Client: The target is a DUF1007 family protein: MQLVKRSALTLFLAVLSFTAQAHPHSFIRLQTQLVSENDRFVALKMRWTMDEITSADLLYDAGDAKPGSEIWKKLAAEVMANVLGQHYFTEVWHNGQKVKFKNRPTEYGMEREAHQAVLTFVLPLAEPQPLSGQTYTFSTFDPTYYVDMSYANDRDASLPQALSTQCSISVHTPTPSEETLSFAQSLDKEDAPPEDMDLGKQFAQKVTVQCQ

The starting antibody Fv, with each chain numbered sequentially, is: VH: EVQLQQSGPELVQPGASVKISCKTSGYTFLFMKIHWVKQSHGKSLEWIGGIYIGSGSTSYKQSFKDKATLTVDKSSSTAYMELNSLTSEDSAVYYCATPGFQYWGQGTLVTVSA VL: DILLTQSPAILSVSPGERVSFSCRASQSIDDELHWFQQRINGSPRLLIEYATRSASGIPSRFSGSGSGTDFTLTINSVESEDIADYYCQQGLKLPATFGSGTKLEIK

This is the structural model for those sequences.
């Protein structure tokens, strides 16, 4: 028993050492809530917790500033401008078609949680979408896989309580092929995958919302 | 491991300007900030300022606000620091560094000849 | 500005000895104290982040302790490759500040 545990721990540490030099190089933990108004899907409310390395300078610039202060507002705006340039890293699908977003969030802010920066924003759909009898899927991911964006558990993708009796939500975690995993592990920080490979999508969790 | 490649050593005359480059490789996530640090011979490290690669937004130590100008070229992921009105007190090694000072460039020696 | 005071300026020890470096902040910085090594003709290298956490690839003989205003870097068995200058740096707020450094010499 103990000899097997020691061997497994040693192998695990060796694997971690190799993955420390591969894609992804940054991590974001996702929390996403569907926002509804008048029985229609109107927005996604996002809460992104950045890893400590990505957070370091944002928190350094924030210093001891109070939550909601002008310093925090400027930092949040800085980050949101960059996220907007990447189309929020988010896709929503309905009946085989992408659902469009508005060009800017309705709300956004940033706060400190220990050594991590947490970005919150509301991502509005371009047009309200019907919920009754409908199915939606959405994913948040970086196509290049420089950043791993994932839900820590299924409850981190959620519905408002008012929808709990008529809608369900589930998170599917893909199982990438051994070839895809090996390729991602072979990329150094200066490497880029082929643009048409869409590497990050192969690791992306999919959230399905299904309503009666 | 991140690599920061800085431009080579500079020998300049008093009163001139110099522009130092710092090319980042690999990690270009939207929130990356490049710090600049001065180290005079035999002395400690002194923070000059920092610049966000994505937006070009800058911050400076007060004593360097009129001495240094930080810029970026987003397409090449290269940060620049220009030092103006050079004097012998500006002779130093200048480093660029990634967020949290986790990775450092190799340093650029600037020598201001009397 | 947060001032970091390092002492002593020079430590001279024999190989295999335990050595400790002191850094004191002018105000509480909680755990936002980081340690760097700089060898001759080298760039600074992160050793310890957040007072106690070893950076990736750092030998286990290096450790950090402290919080608030008083911090210590320790090498429990000094090796010849540890000849360097050692700096503390505070990560709490701008402007970023570094200590004056402690030079480690091997007898």
């Amino acid at each position: 028993m103990q000899l097997v545990k020691r061997s497994a721990l040693t192998l695990f540490l060796a694997v971690l050492s190799f993955t420390a030099q591969a894609h992804p190089h940054s991590f974001i933990r996702l929390q996403t809530q569907l926002v509804s108004e008048n029985d229609r899907f109107v927005a996604l409310k996002m809460r992104w917790t950045m890893d400590e390395i990505t957070s370091a300078d944002l928190l350094y610039d924030a210093g001891d500033a109070k939550p909601g202060s002008e310093i925090w507002k400027k930092l949040a705006a800085e980050v949101m401008a960059n996220v907007l340039g990447q189309h929020y890293f988010t896709e929503v699908w309905h009946n085989g078609q992408k659902v469009k977003f508005k060009n800017r969030p309705t709300e956004y802010g940033m706060e400190r949680e220990a050594h991590q920066a947490v970005l919150t924003f509301v991502l509005p759909l371009a047009e309200p979408q019907p919920l009754s009898g409908q199915t939606y899927t959405f994913s948040t991911f970086d196509p290049t896989y420089y950043v791993d964006m994932s839900y820590a558990n299924d409850r981190d993708a959620s519905l408002p309580q008012a929808l709990s009796t008529q809608c369900s939500i589930s998170v599917h975690t893909p199982t990438p092929s051994e070839e895809t995993l090996s390729f991602a592990q072979s990329l150094d920080k200066e490497d880029a995958p082929p643009e048409d490979m869409d590497l990050g999508k192969q690791f992306a969790q999919k959230v399905t919302v299904q309503c009666q | 491991e991140v690599q920061l490649q800085q431009s080579g050593p500079e020998l300049v005359q008093p009163g001139a300007s110099v522009k130092i480059s710092c090319k980042t490789s690999g990690y270009t996530f939207l929130f990356m900030k490049i710090h600049w640090v001065k180290q005079s011979h035999g002395k400690s490290l002194e923070w000059i300022g920092g610049i966000y690669i994505g937006s070009g937004s800058t911050s400076y130590k007060q004593s360097f606000k009129d001495k240094a100008t930080l810029t970026v070229d987003k397409s090449s992921s290269t940060a620049y620091m220009e030092l103006n009105s050079l004097t012998s007190e500006d002779s130093a090694v200048y480093y660029c560094a990634t967020p949290g000072f986790q990775y450092w460039g190799q340093g650029t020696l600037v020598t201001v000849s009397a | 500005d947060i001032l970091l005071t390092q002492s002593p300026a020079i430590l001279s020890v024999s190989p295999g000895e335990r050595v400790s470096f002191s850094c004191r902040a002018s105000q509480s910085i909680d755990d936002e104290l980081h340690w760097f090594q700089q060898r001759i003709n080298g760039s600074p290298r992160l050793l310890i982040e957040y007072a106690t956490r070893s950076a990736s690839g750092i030998p286990s003989r290096f450790s950090g302790s402290g919080s608030g205003t008083d911090f210590t870097l320790t090498i429990n068995s000094v090796e010849s490759e540890d000849i360097a200058d050692y700096y503390c740096q505070q990560g709490l707020k701008l402007p970023a500040t570094f200590g004056s450094g402690t030079k480690l010499e091997i007898k």

Consultant: All structures and binding outcomes here are computational estimates, and none has been measured.

Client: What happens with HC phenylalanine 29 to proline plus LC glutamate 32 to tyrosine?

Consultant: Predicted affinity rises sharply, making this the running best. In CDR-L1, Glu32 only grazes the target, whereas Tyr32 hydrogen-bonds to the target's Arg112 and Ala114 backbone and lies against His115. In CDR-H1, Pro29 gives up phenylalanine's packing on the target's Thr54 and Val147. The tyrosine looks the likelier contributor, but the swaps come together.

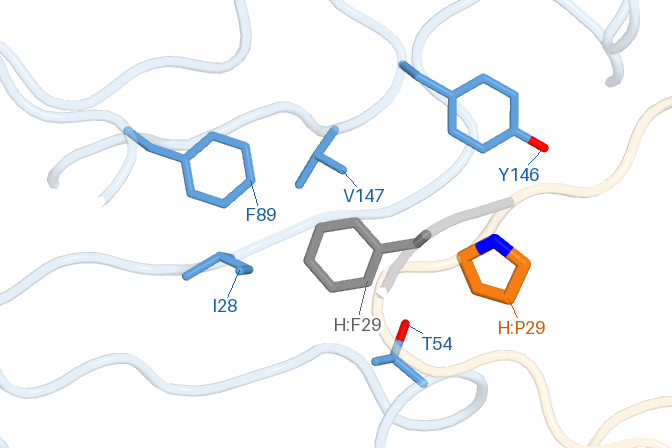
HC phenylalanine 29 to proline near target Thr54, Tyr146 and Val147, with the old side chain gray, the new orange and target residues blue. Throughout, dashed lines are the polar contacts of just the one model drawn; the discussion ignores those that don't recur across predictions.

Client: Building on that, what about LC arginine 53 to lysine and LC lysine 93 to proline?

Consultant: The pair is predicted to weaken binding greatly. Lys53 preserves the salt bridge from CDR-L2 to the target's Glu52, but Pro93 forfeits the one from CDR-L3 to Asp64. LC Gln90 also loses its backbone hydrogen bond to the target's Tyr60, so proline may disturb the loop as well as removing a charge.

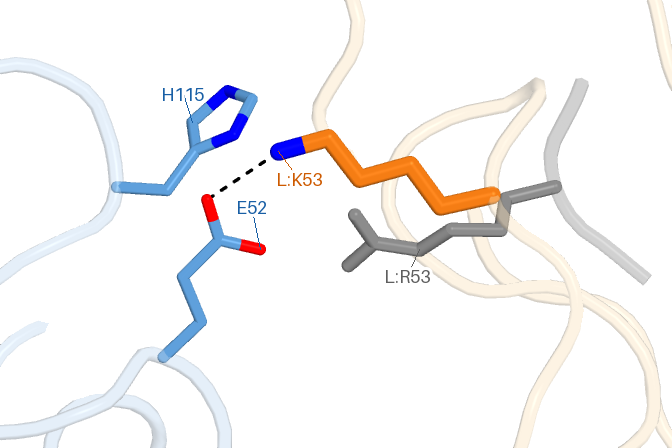
LC arginine 53 to lysine, with target Glu52 and His115.

Client: And HC glutamine 102 to aspartate?

Consultant: Predicted affinity falls. Gln102 in CDR-H3 rests against the target's Ile53, while aspartate makes no lasting contact. A shorter, charged side chain probably suits that hydrophobic neighbor poorly.

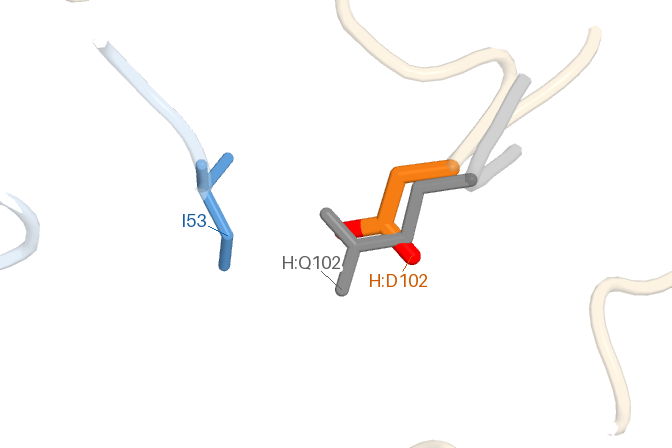
HC glutamine 102 to aspartate, beside target Ile53.

Client: How do HC leucine 30 to glutamine and HC tyrosine 52 to phenylalanine fare?

Consultant: Together they are predicted to be deleterious. Gln30 keeps the backbone hydrogen bond to the target's Asn82 and contact with Phe89, but trades Ile28 for Gln86. In CDR-H2, Phe52 still meets the target's Leu58 but lacks the hydroxyl that bonds to Asp61. Either loss could matter.

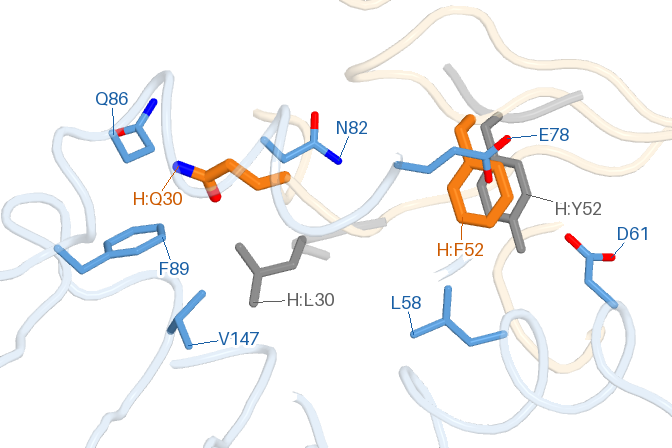
HC leucine 30 to glutamine and tyrosine 52 to phenylalanine, with target Leu58, Asp61, Asn82 and Phe89.

Client: What about LC tyrosine 50 to leucine with LC leucine 92 to glutamine?

Consultant: This variant is predicted to weaken binding. Leu50 in CDR-L2 leaves the target's His115 for Glu52, and LC Tyr32 loses its bond to the target's Ala114. Position 92 has little contact either way, so I suspect the disruption around His115.

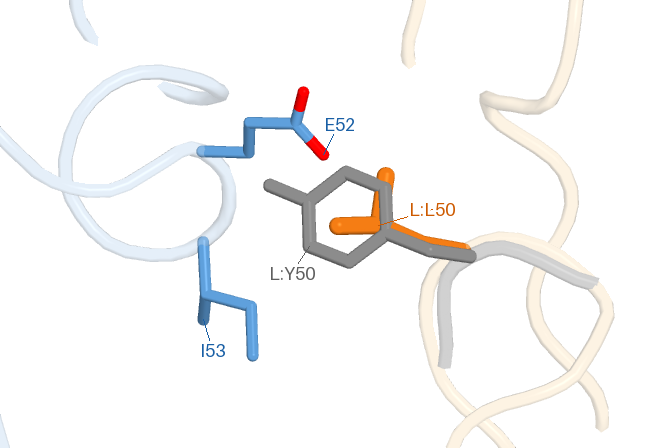
LC tyrosine 50 to leucine near target Glu52 and Ile53, with the old binder laid onto the new pose.

Client: Suppose we take LC tyrosine 32 to glutamate, alongside LC glycine 91 to alanine?

Consultant: Predicted affinity drops. Restoring glutamate removes the hydrogen bonds to the target's Arg112 and Ala114 and most contact with His115. That supports a role for Tyr32, though Ala91 complicates the test: it merely brushes the target's Tyr60, as glycine does, yet LC Gln89 loses its bond to that residue.

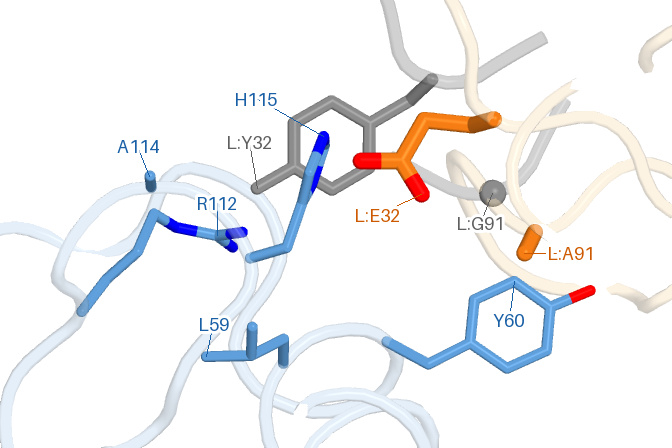
LC tyrosine 32 to glutamate and glycine 91 to alanine, with target Tyr60, Arg112, Ala114 and His115.

Client: What does LC arginine 53 to tyrosine do?

Consultant: It is predicted to be deleterious. The salt bridge with the target's Glu52 disappears, and tyrosine finds no stable partner. This lone swap suggests that positive charge matters here.

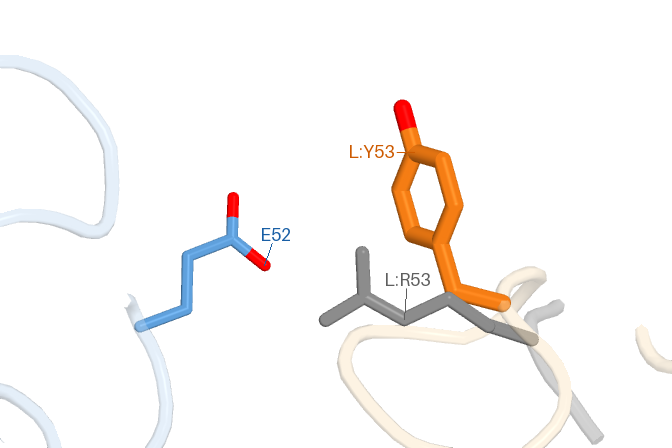
LC arginine 53 to tyrosine, beside target Glu52.

Client: And HC leucine 30 to tryptophan?

Consultant: The swap is predicted to be neutral, so Leu30 stays. Tryptophan packs against the target's Val79 and Asn82 instead of Ile28 and Phe89, and the backbone bond to Asn82 goes. The new packing apparently just offsets the losses.

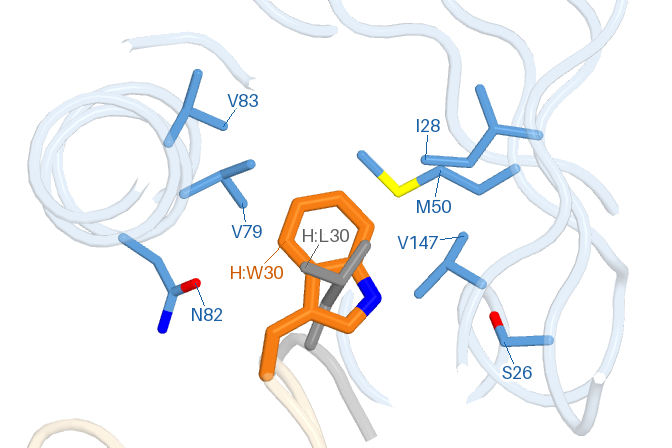
HC leucine 30 to tryptophan, among target Ile28, Val79 and Asn82.

Client: How about LC tyrosine 50 to tryptophan plus LC alanine 96 to valine?

Consultant: Binding is predicted to weaken. Trp50 still meets the target's His115, and Val96 in CDR-L3 still meets Tyr60. However, LC Tyr32 comes off the target's His115, and HC Tyr52 stops packing against Asp61. The added bulk may displace neighbors, though neither swap can be singled out.

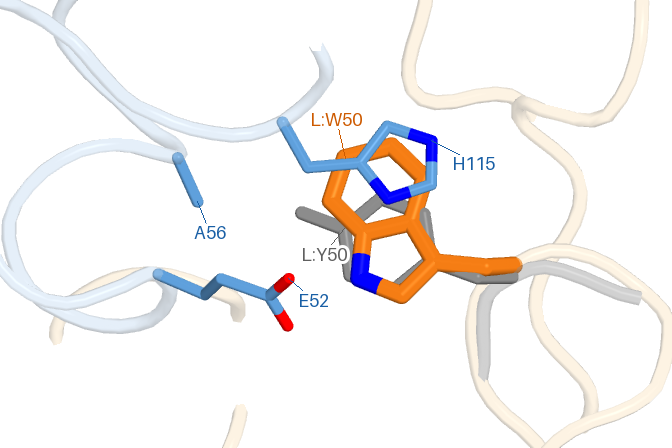
LC tyrosine 50 to tryptophan, with target Glu52, Ala56 and His115.

Client: What comes of HC glycine 100 to aspartate and LC glutamine 89 to phenylalanine?

Consultant: Predicted affinity declines. Where glycine makes only light contact, Asp100 meets the target's Ala56 and hydrogen-bonds to Asp57 and Tyr60. Phe89 replaces glutamine's hydrogen bond to that tyrosine with packing, while LC Gln90 and Leu94 lose their hold on it. The rearrangement, or an extra acid near the target's Asp57, may outweigh the gains.

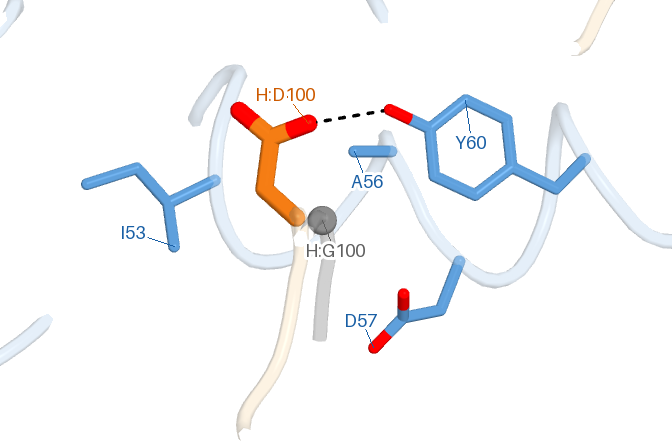
HC glycine 100 to aspartate, with target Ala56, Asp57 and Tyr60.

Client: And HC glycine 54 to asparagine?

Consultant: Predicted affinity is essentially unchanged, so glycine stays. Asparagine reaches from CDR-H2 to hydrogen-bond with the target's Asn82, where glycine has no regular contact. Such a bond may simply replace one to water.

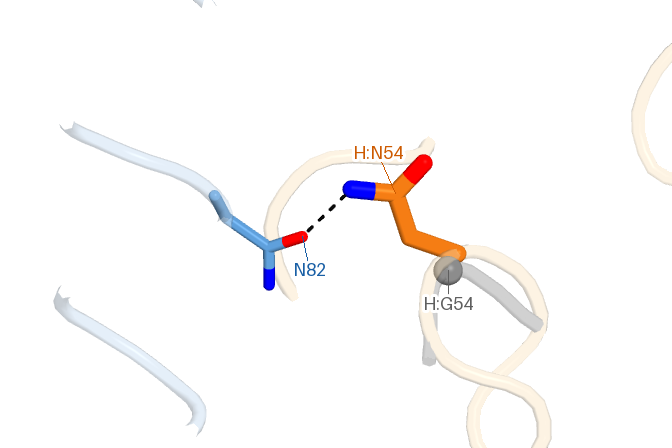
HC glycine 54 to asparagine, beside target Asn82.

Client: What about HC threonine 28 to isoleucine with LC tyrosine 50 to threonine?

Consultant: The combination is predicted to be deleterious. Position 28 only skims the target before and after, while little Thr50 loses the packing against the target's His115. The pose moves too, and LC Gln89 loses its bond to the target's Tyr60, so the cause is hard to localize.

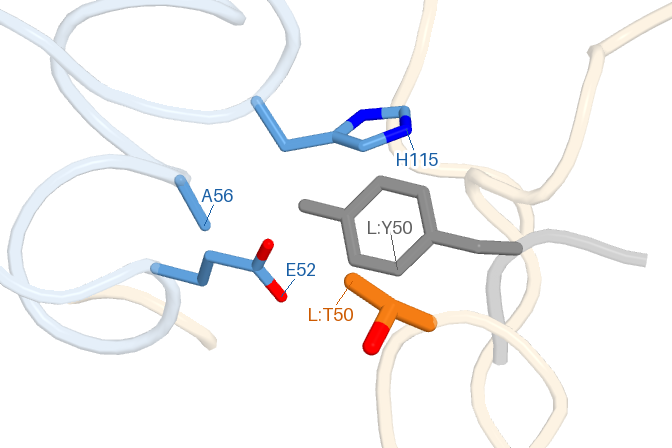
LC tyrosine 50 to threonine, with target Glu52, Ala56 and His115.

Client: And HC leucine 30 to methionine with LC tyrosine 50 to histidine?

Consultant: Again, predicted affinity falls. Met30 retains the target's Ile28 and Phe89, and His50 retains His115. The backbone bond to the target's Asn82 goes and the binder repositions, but tryptophan at 30 loses that bond without a net penalty, so the contacts leave this result largely unexplained.

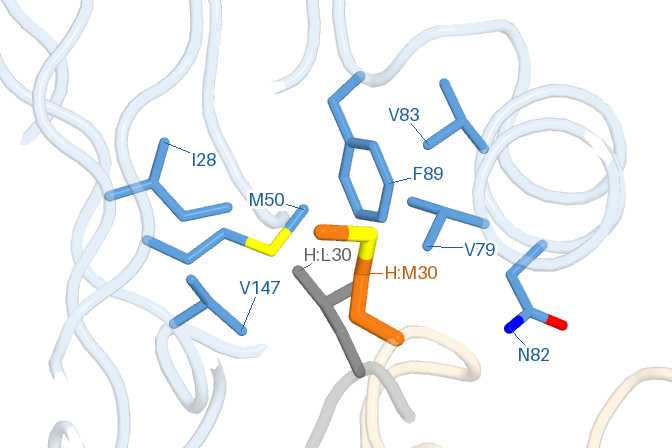
HC leucine 30 to methionine, with target Ile28, Asn82 and Phe89.

Client: What does LC alanine 96 to glycine do?

Consultant: It is predicted to weaken binding severely. Alanine's methyl sits against the target's Tyr60. Glycine offers a backbone hydrogen bond instead, but LC Gln89 and Gln90 both lose theirs to that tyrosine. The methyl plausibly holds the ring in position for them.

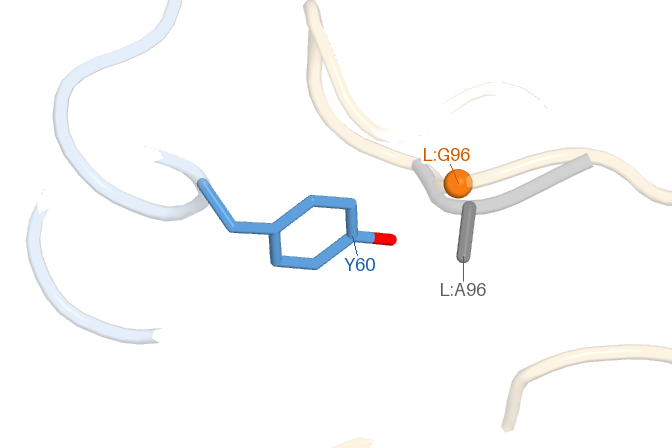
LC alanine 96 to glycine, beside target Tyr60.

Client: How does HC proline 99 to asparagine fare?

Consultant: It is predicted to strengthen binding, and becomes the running best. Proline only grazes the target's Ile53 and Asp57, whereas Asn99 packs against the former and makes a backbone hydrogen bond to the latter. HC Phe101 also settles against the target's Tyr60. Removing proline frees a backbone NH and may let CDR-H3 fit more closely.

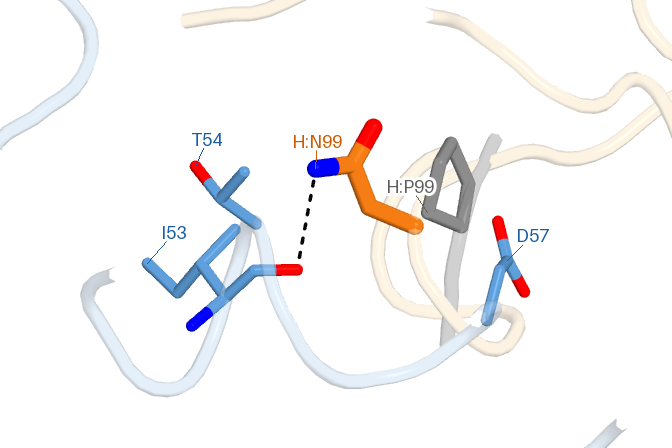
HC proline 99 to asparagine near target Ile53 and Asp57, with the old binder laid onto the new pose.

Client: From there, what about HC lysine 33 to arginine?

Consultant: This is predicted to be neutral, so lysine stays. Arginine keeps the salt bridge to the target's Asp61 and adds one to Asp57. But the pose changes, and HC Pro29 leaves the target's Tyr146 and Val147, perhaps canceling the gain.

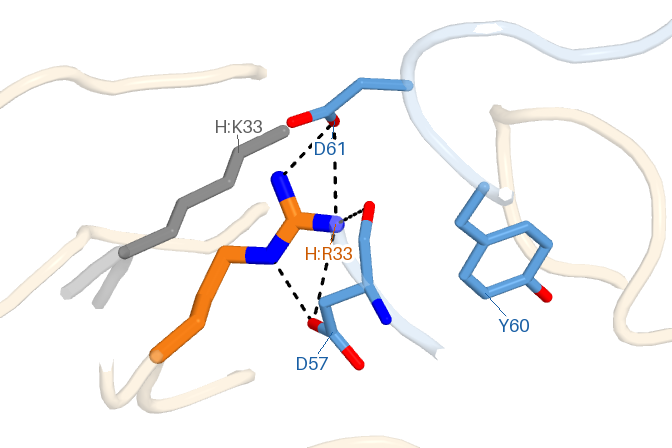
HC lysine 33 to arginine, with target Asp57, Tyr60 and Asp61.

Client: And LC glycine 91 to isoleucine?

Consultant: Predicted affinity goes down. Like glycine, isoleucine hardly touches the target's Tyr60, yet that ring loses its bonds to LC Gln89 and Gln90 and exchanges HC Phe101 for HC His35 and Trp47. The alanine variant also loses the Gln89 bond, suggesting that a side chain here distorts the pocket.

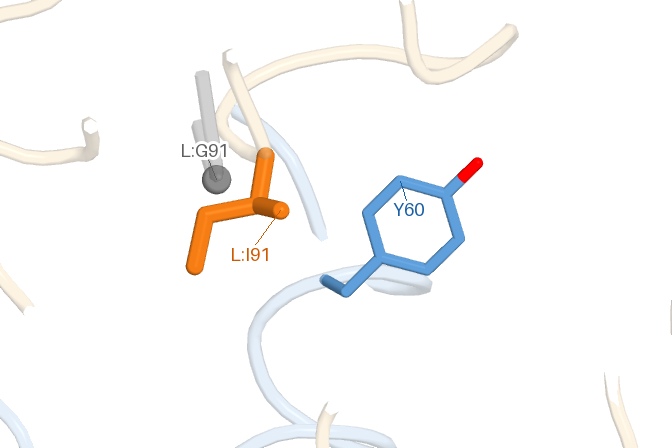
LC glycine 91 to isoleucine, beside target Tyr60.

Client: Which design comes out best overall?

Consultant: The one carrying HC Pro29, HC Asn99 and LC Tyr32, with a confidently modelled interface and far higher predicted affinity than the start: VH: EVQLQQSGPELVQPGASVKISCKTSGYTPLFMKIHWVKQSHGKSLEWIGGIYIGSGSTSYKQSFKDKATLTVDKSSSTAYMELNSLTSEDSAVYYCATNGFQYWGQGTLVTVSA VL: DILLTQSPAILSVSPGERVSFSCRASQSIDDYLHWFQQRINGSPRLLIEYATRSASGIPSRFSGSGSGTDFTLTINSVESEDIADYYCQQGLKLPATFGSGTKLEIK

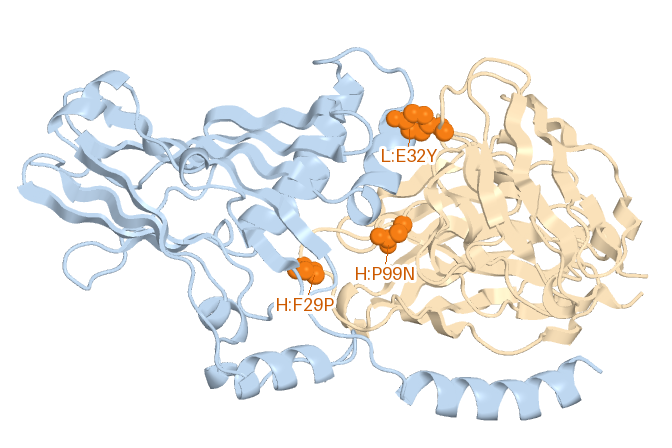
The final complex, with the target pale blue, the binder pale orange and side chains that differ from the start as orange spheres.

Client: So what does this target want from a binder?

Consultant: The predictions favor a snug pocket for its Tyr60, with hydrogen bonds from LC Gln89 and Gln90, packing from LC Leu94, LC Ala96 and HC Phe101, and glycine at LC 91. They favor positive side chains at LC 53, LC 93 and HC 33, facing the target's Glu52, Asp64 and Asp61 respectively.

Tyrosines suit LC 32 and 50, around the target's His115, and HC 52, bonding to Asp61. HC Asn99 and Gln102 cover the target's Ile53, while HC Leu30 and Phe31 supply hydrophobic packing, with room for tryptophan at 30.

They argue against losing those salt bridges, putting aspartate in CDR-H3, or reshaping the pocket around the target's Tyr60. An added hydrogen bond alone does not guarantee higher predicted affinity.